Scientist: The target is a PadR-type transcription regulator N-terminal domain-containing protein from Paenibacillaceae.

Target sequence: MIPLLILGLLKDCGQSSAYELLNVFKERDYRYLVHMTKGSLYYNLQKLAGEGLVQLVEVVSVNNYPEQYIYEITPQGNEHFTSLMAKYSLQTDDITLAFYMTTLFAHQYDPGQFKSAVAVQMEQTRRKIAEIDHVLDAKQDRIYDTAKSMMNNVRAHHELNLKWFQVLLEQ

Starting minibinder, 65 residues: MKPVEEMTLRERYDYRMKQFKIYKKAANDYLKENGKKGINEKFGKMADIYFDLFEEINELVKEMQ

How does it sit?

Colleague: The structures and outcomes here are all computed, with no assay behind them. The binder lays two helices and their connecting loop across the target. Its L31, I39 and F43 gather around target Y43, while its F51 nestles among target A18, Y19, L22, K38 and Y42. Further along, binder M17, F20, F54 and I57 surround P66 in a target loop. Each design changes the binder's parent sequence, meaning the best so far.

Scientist: Could you say whether K24Q, N28E, F54M and N58D together favour binding?

Colleague: They are predicted to be very unfavourable, and no reliable pose emerges. In the parent, K24 forms a salt bridge with target E67 and N28 hydrogen-bonds to target Y42, while F54 and N58 touch the target's Y65–Q68 stretch. Removing a positive charge and adding negative ones near E67 may hurt, but no single change can be blamed.

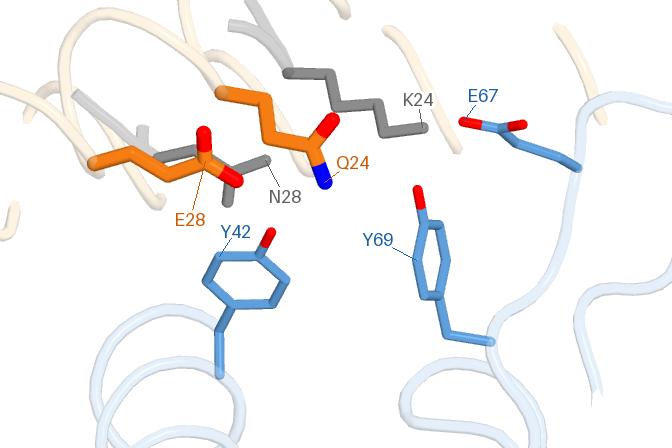
K24Q and N28E overlaid on the parent pose near target Y42, E67 and Y69, with old side chains gray, new ones orange and target residues blue. In every panel, a dashed line is a polar contact in that particular model; a bond that most other predictions lack is treated as absent in the text.

Scientist: Does the binder do better with K24R, L31R, G38L and F51L?

Colleague: No, predicted binding is far worse, without a dependable placement. Arginine keeps the charge at 24, but at 31 it puts charge where leucine lies against target Y42, Y43 and Q46. Leucine at 51 may underfill the ring's pocket, and G38L could stiffen the binder's loop.

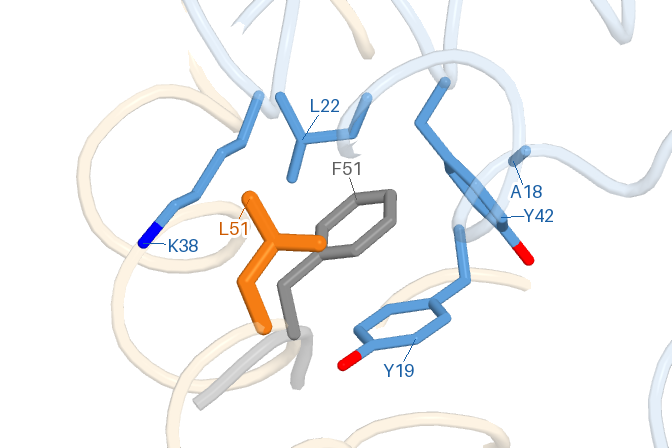
F51L overlaid on the parent pose among target A18, Y19, L22, K38 and Y42.

Scientist: Would N28M, L31E and D48E be a step backward?

Colleague: Yes, modelled binding worsens. M28 loses the hydrogen bond to target Y42 and only grazes Y69. E31 merely brushes target Q46, giving up leucine's packing on the tyrosines, and binder K24 lets go of target Y69. The longer E48 does reach target K38, but that apparently cannot offset the losses.

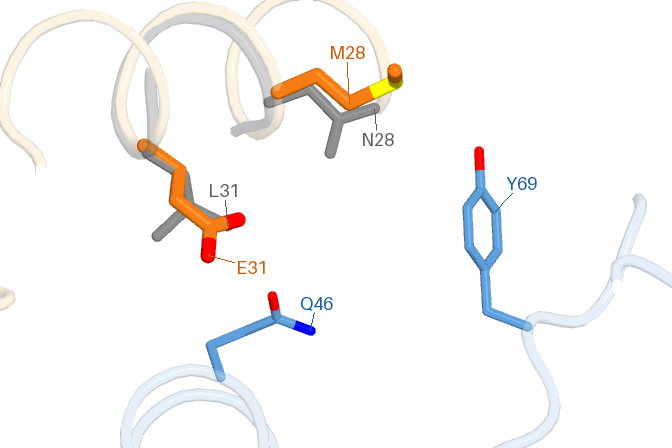
L31E and N28M near target Q46 and Y69, with the parent overlaid on the new pose.

Scientist: Choose a label for Y13I, F20Y, N28L and F43H: beneficial, detrimental or neutral.

Colleague: Strongly detrimental in the prediction, which finds no convincing complex. The side chains at 13 and 28 can no longer hydrogen-bond to target N64's backbone and Y42. The rings at 20 and 43 also become more polar, which may suit target P66 and the G39, Y42 and Y43 patch less well.

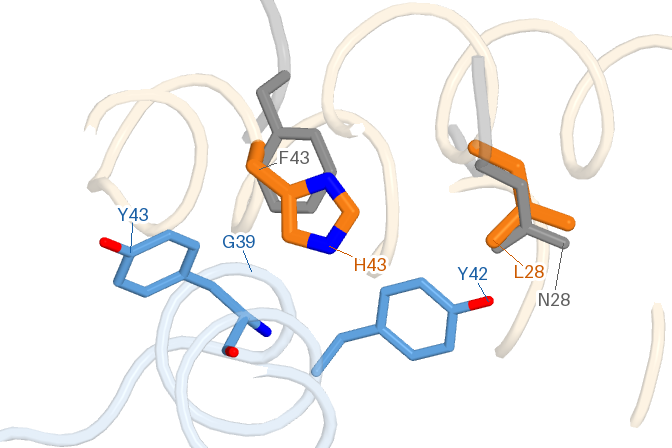
F43H and N28L overlaid on the parent pose near target G39, Y42 and Y43.

Scientist: Are K24M, F54L and Q65Y favourable?

Colleague: No, they are computed to be very unfavourable, leaving the pose uncertain. Methionine cannot reproduce K24's polar links to target E67 and Y69. Leucine reshapes the contact with target Y19, P66 and Q68, and tyrosine enlarges a binder tip that only skims target N63 and Y65. Their effects cannot be separated.

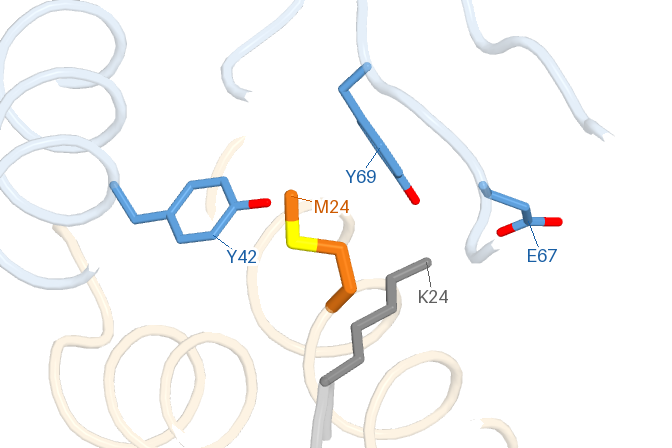
K24M beside target Y42, E67 and Y69.

Scientist: Is binding better with K24Q, A47Q, D48R and Y50F?

Colleague: No, it is expected to be far worse, with no trustworthy arrangement. Binder A47 and D48 sit at the edge of target K38, so arginine at 48 could bring like charges together. The design also drops the charge at 24 and the hydroxyl of Y50, whose ring rests on target Y42.

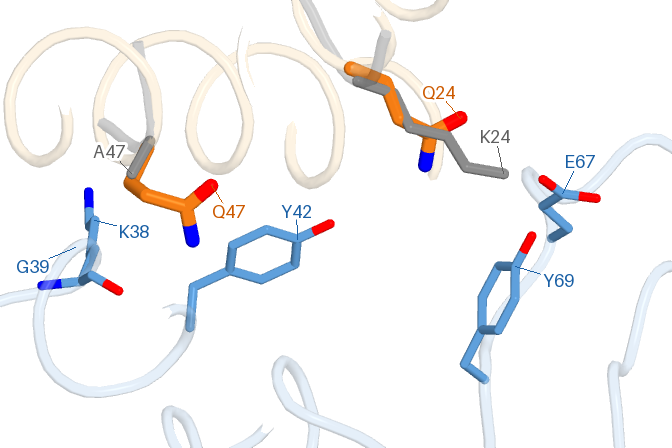
K24Q and A47Q overlaid on the parent pose near target K38, G39, Y42, E67 and Y69.

Scientist: Would Y13S, I39Y, F51R and K62F set the binder back?

Colleague: Yes, a long way in the prediction, and the docking becomes unreliable. F51R is a plausible cause, since it puts a positive charge into a largely nonpolar pocket beside target K38. But serine is also probably too short to reach target N64, and bulky rings arrive near target Y43 and Y65.

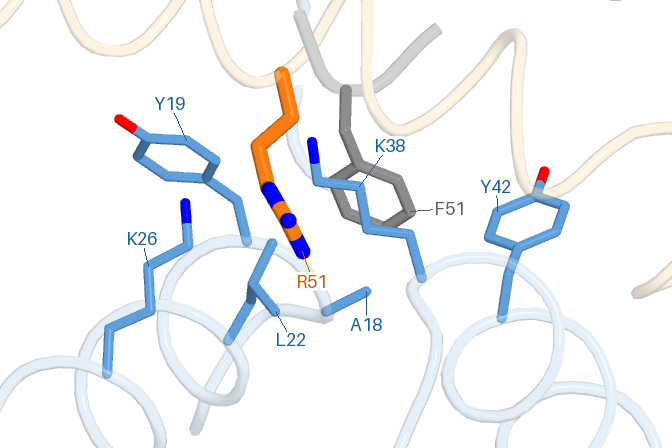
F51R overlaid on the parent pose among target A18, Y19, L22, K26, K38 and Y42.

Scientist: Which label fits M17V, K24I and L31W?

Colleague: Heavily detrimental, as modelled, with no settled pose. Tryptophan may crowd leucine's place against target Y42, Y43 and Q46. Valine shortens the reach toward target P66, and isoleucine cannot pair with target E67. Both branch close to the backbone, which helices tend to disfavour.

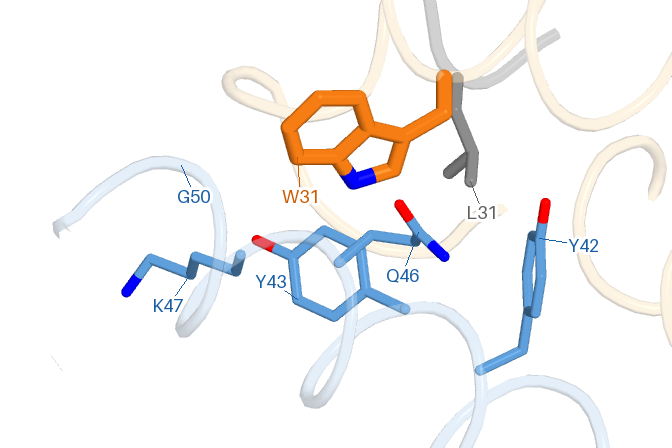
L31W near target Y42, Y43 and Q46.

Scientist: Could you say whether K24Q, I39L, F54M and N58H help?

Colleague: They are predicted to be very unfavourable, giving no credible placement. The design removes the salt bridge to target E67 and reshapes the packing at target S40 and Y43, at Y19 and P66, and at Y65. The substitutions are fairly mild, and the old contacts don't explain so large a drop.

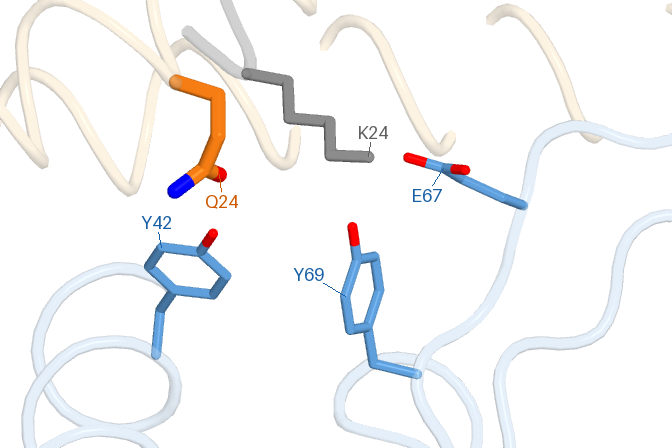
K24Q overlaid on the parent pose near target Y42, E67 and Y69.

Scientist: Does it bind better with G38E, I57L and N58D?

Colleague: No, far worse by computation, and its position is unresolved. Binder G38, which just brushes target Y43, may provide flexibility the loop needs. I57L alters the shape against target P66, and N58D sets a charge against target Y65. Both designs containing N58D fare badly, though neither isolates it.

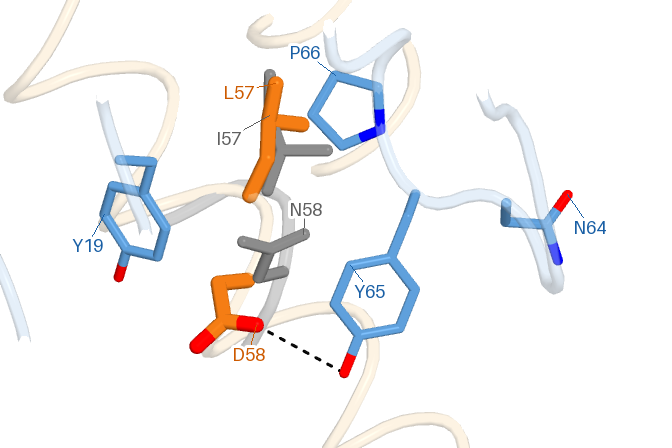
N58D and I57L near target Y19, N64, Y65 and P66.

Scientist: Would K42E, A47I and N58Y be a step backward?

Colleague: No, they are a predicted step forward, and this becomes the parent sequence. Where alanine hardly reaches target K38 and G39, I47 packs against both and against Y42, although binder F43 loses its own contact with that tyrosine. Y58 keeps the contact with target Y65, now offering a broad ring. Binder E42 has no lasting contact. Fuller nonpolar packing probably helps, but the credit belongs to the set.

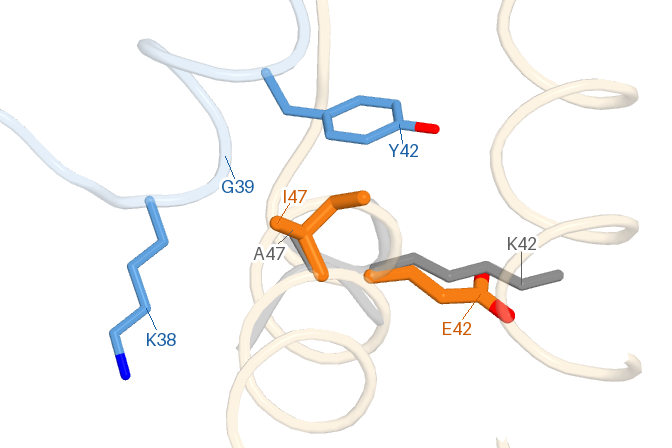
A47I and K42E, with target K38, G39 and Y42.

Scientist: What label would you give Y13F, Y50F and F54M?

Colleague: Strongly detrimental in the model, which yields no secure pose. Phenylalanine keeps the rings at 13 and 50 but removes their hydroxyls, and with them presumably Y13's hydrogen bond to the backbone of target N64. That loss may matter, although the packing on target Y19, P66 and Q68 changes too.

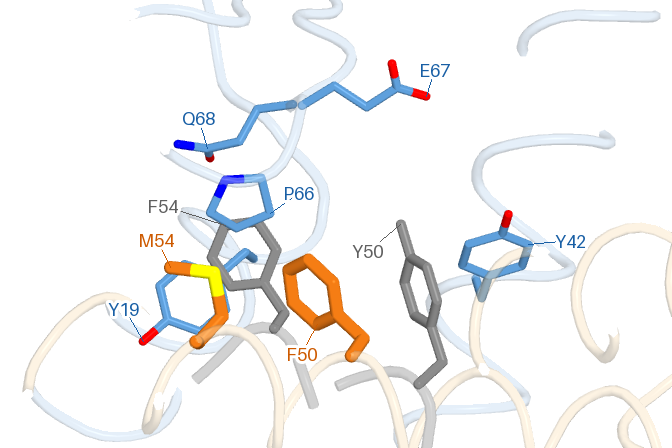
F54M and Y50F overlaid on the parent pose near target Y19, Y42, P66 and Q68.

Scientist: Are Y13N, G35R, D48P and E55K favourable as a group?

Colleague: No, they are expected to be very unfavourable, with no clear docking. Proline at 48 probably disrupts the second helix. Arginine adds bulk where G35's backbone hydrogen-bonds to target Y43, asparagine shortens the reach to target N64, and lysine reverses the charge beside target Y19.

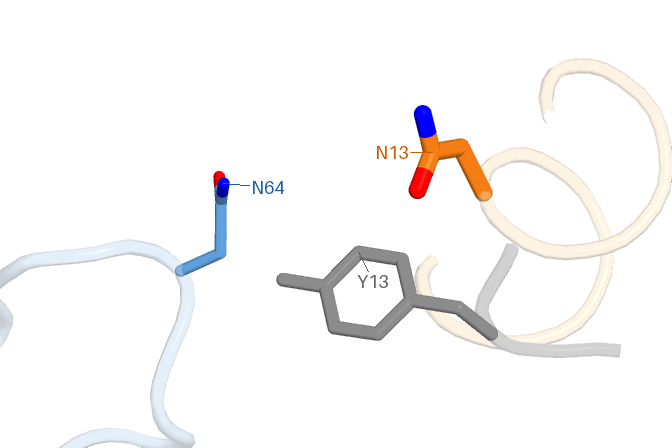
Y13N overlaid on the parent pose beside target N64.

Scientist: Does binding improve with Y13F, F20Y, K24R and I39L?

Colleague: No, it is predicted to be far worse, and the placement is doubtful. Every change is conservative, including those facing target E67 and Y43. Still, a hydroxyl disappears beside target N64 and another appears against target P66. The shared Y13F casts suspicion on the first, without settling it.

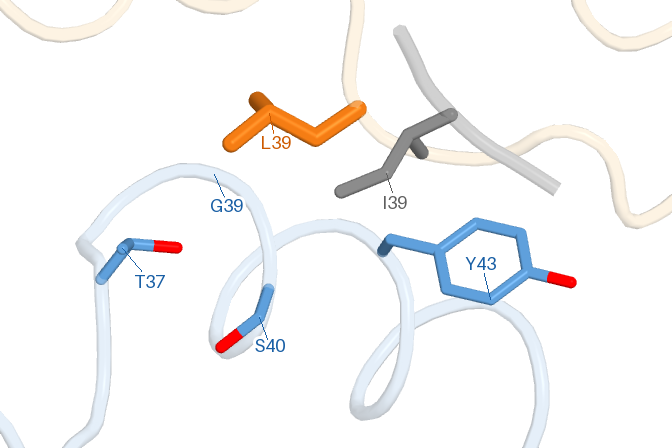
I39L overlaid on the parent pose near target T37, G39, S40 and Y43.

Scientist: Would I39V, F51W, V61Y and K62V be a setback?

Colleague: Yes, a large one in the prediction, with no reliable complex. Tryptophan may overfill F51's pocket between target Y19 and Y42. Valine at 39 offers less surface to target S40 and Y43, and the other changes remodel the helix end lying against target N64 and Y65.

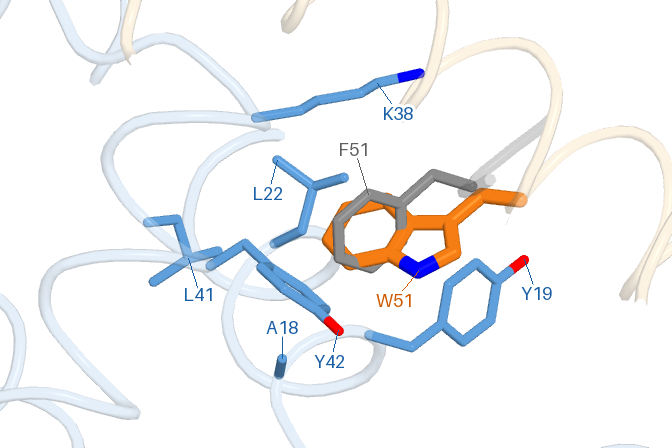
F51W among target A18, Y19, L22, K38 and Y42.

Scientist: Choose a label for R10L, K24Q, F54M and E55D.

Colleague: Beneficial, as predicted, so this is the new parent sequence. The shorter D55 hydrogen-bonds to target Y19 and packs against it, where glutamate only grazes it. M54 preserves the contacts with target Y19, P66 and Q68. Q24 trades the salt bridge for a hydrogen bond to target E67's backbone and still leans on Y69, though without its hydrogen bond there. Binder N28 now bonds to target Y69, and binder Y58 spreads onto target Y19 and P66. L10 stays clear of the target.

The closer fit around Y19 may explain the gain. K24Q and F54M also appear in poor designs, so their effect seems to depend on the surrounding sequence, and the salt bridge is dispensable here.

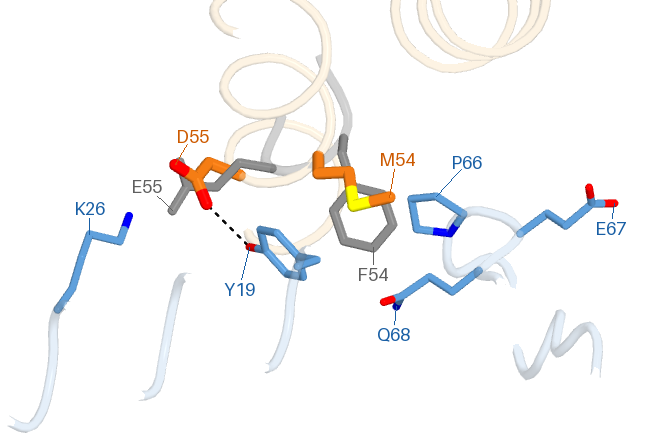
F54M and E55D near target Y19, P66 and Q68.

Scientist: Could you say whether N28W, I39L, N40T and M46L are favourable?

Colleague: Yes, they are computed to be favourable, and all pass into the parent sequence. W28 exchanges hydrogen bonds with target Y42 and Y69 for packing against Q46 and Y69. L39 keeps target S40 and Y43 and adds G39, while binder F43 shifts from that glycine onto both target Y42 and Y43. Binder Q24 loses its backbone hydrogen bond, and T40 and L46 make no persistent contact. Broader packing seems to outweigh the lost polar links, though no change is tested alone.

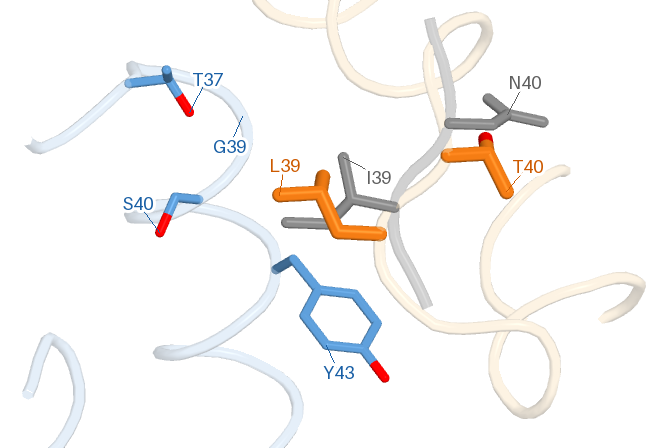
I39L and N40T near target T37, G39, S40 and Y43.

Scientist: Does the binder do better with Y13I, A27Q, I47K and I57F?

Colleague: No, predicted binding is far worse, without a well-defined pose. Lysine at 47 replaces nonpolar packing with a positive charge beside target K38. Larger side chains at 27 and 57 may crowd target Y42 and P66, and the hydrogen bond to target N64 again loses its tyrosine.

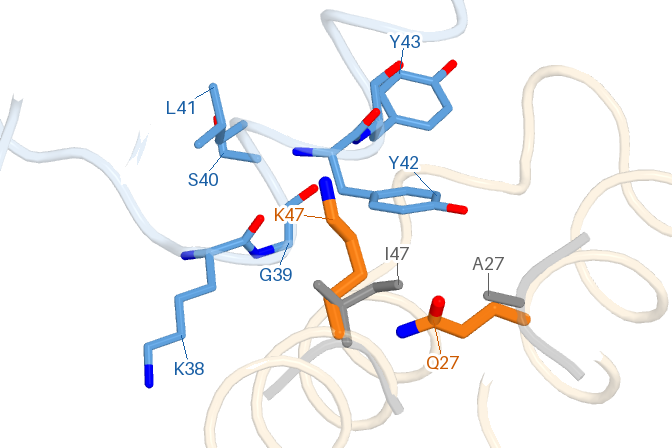
I47K and A27Q overlaid on the parent pose near target K38, G39, Y42 and Y43.

Scientist: Which design is best overall?

Colleague: The one carrying R10L, K24Q, N28W, I39L, N40T, K42E, M46L, A47I, F54M, E55D and N58Y. It is predicted to bind far better than the start, with a confidently modelled interface.

Final sequence: MKPVEEMTLLERYDYRMKQFKIYQKAAWDYLKENGKKGLTEEFGKLIDIYFDLMDEIYELVKEMQ

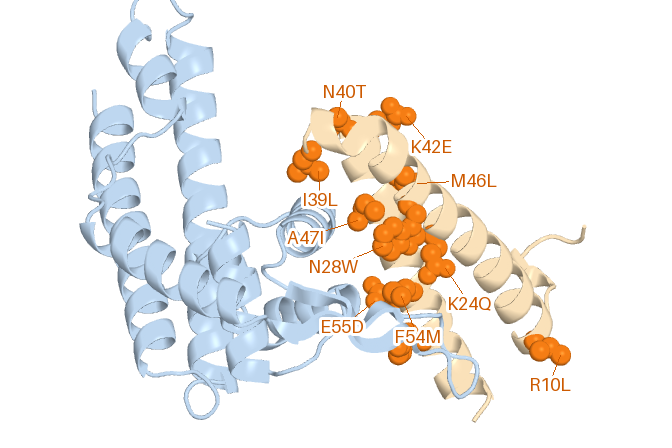
The whole final complex, with the target pale blue, the binder pale orange and side chains that differ from the start as orange spheres.

Scientist: What does this target want from a binder?

Colleague: The predictions favour broad nonpolar coverage of its tyrosines, with a few well-placed polar partners. Binder A27, L31, L39, F43, I47 and Y50 cover the patch around target Y42 and Y43, with W28 alongside on Q46 and Y69. Binder F51 fills the pocket by target L22. Binder M17, F20, M54, I57 and Y58 enclose target P66, and V61 rests on N64 and Y65.

For polar links, the predictions favour binder Y13 bonding to target N64's backbone, G35's backbone to target Y43, D52 to target K38, D55 to target Y19 and Y58 to target Q68. Position 24 can do without a charge.

They argue against replacing binder Y13, L31 or F51, since every such design fares worse, and against new positive charge near target K38 or proline within a helix. Because the changes always come in groups, each preference remains an inference.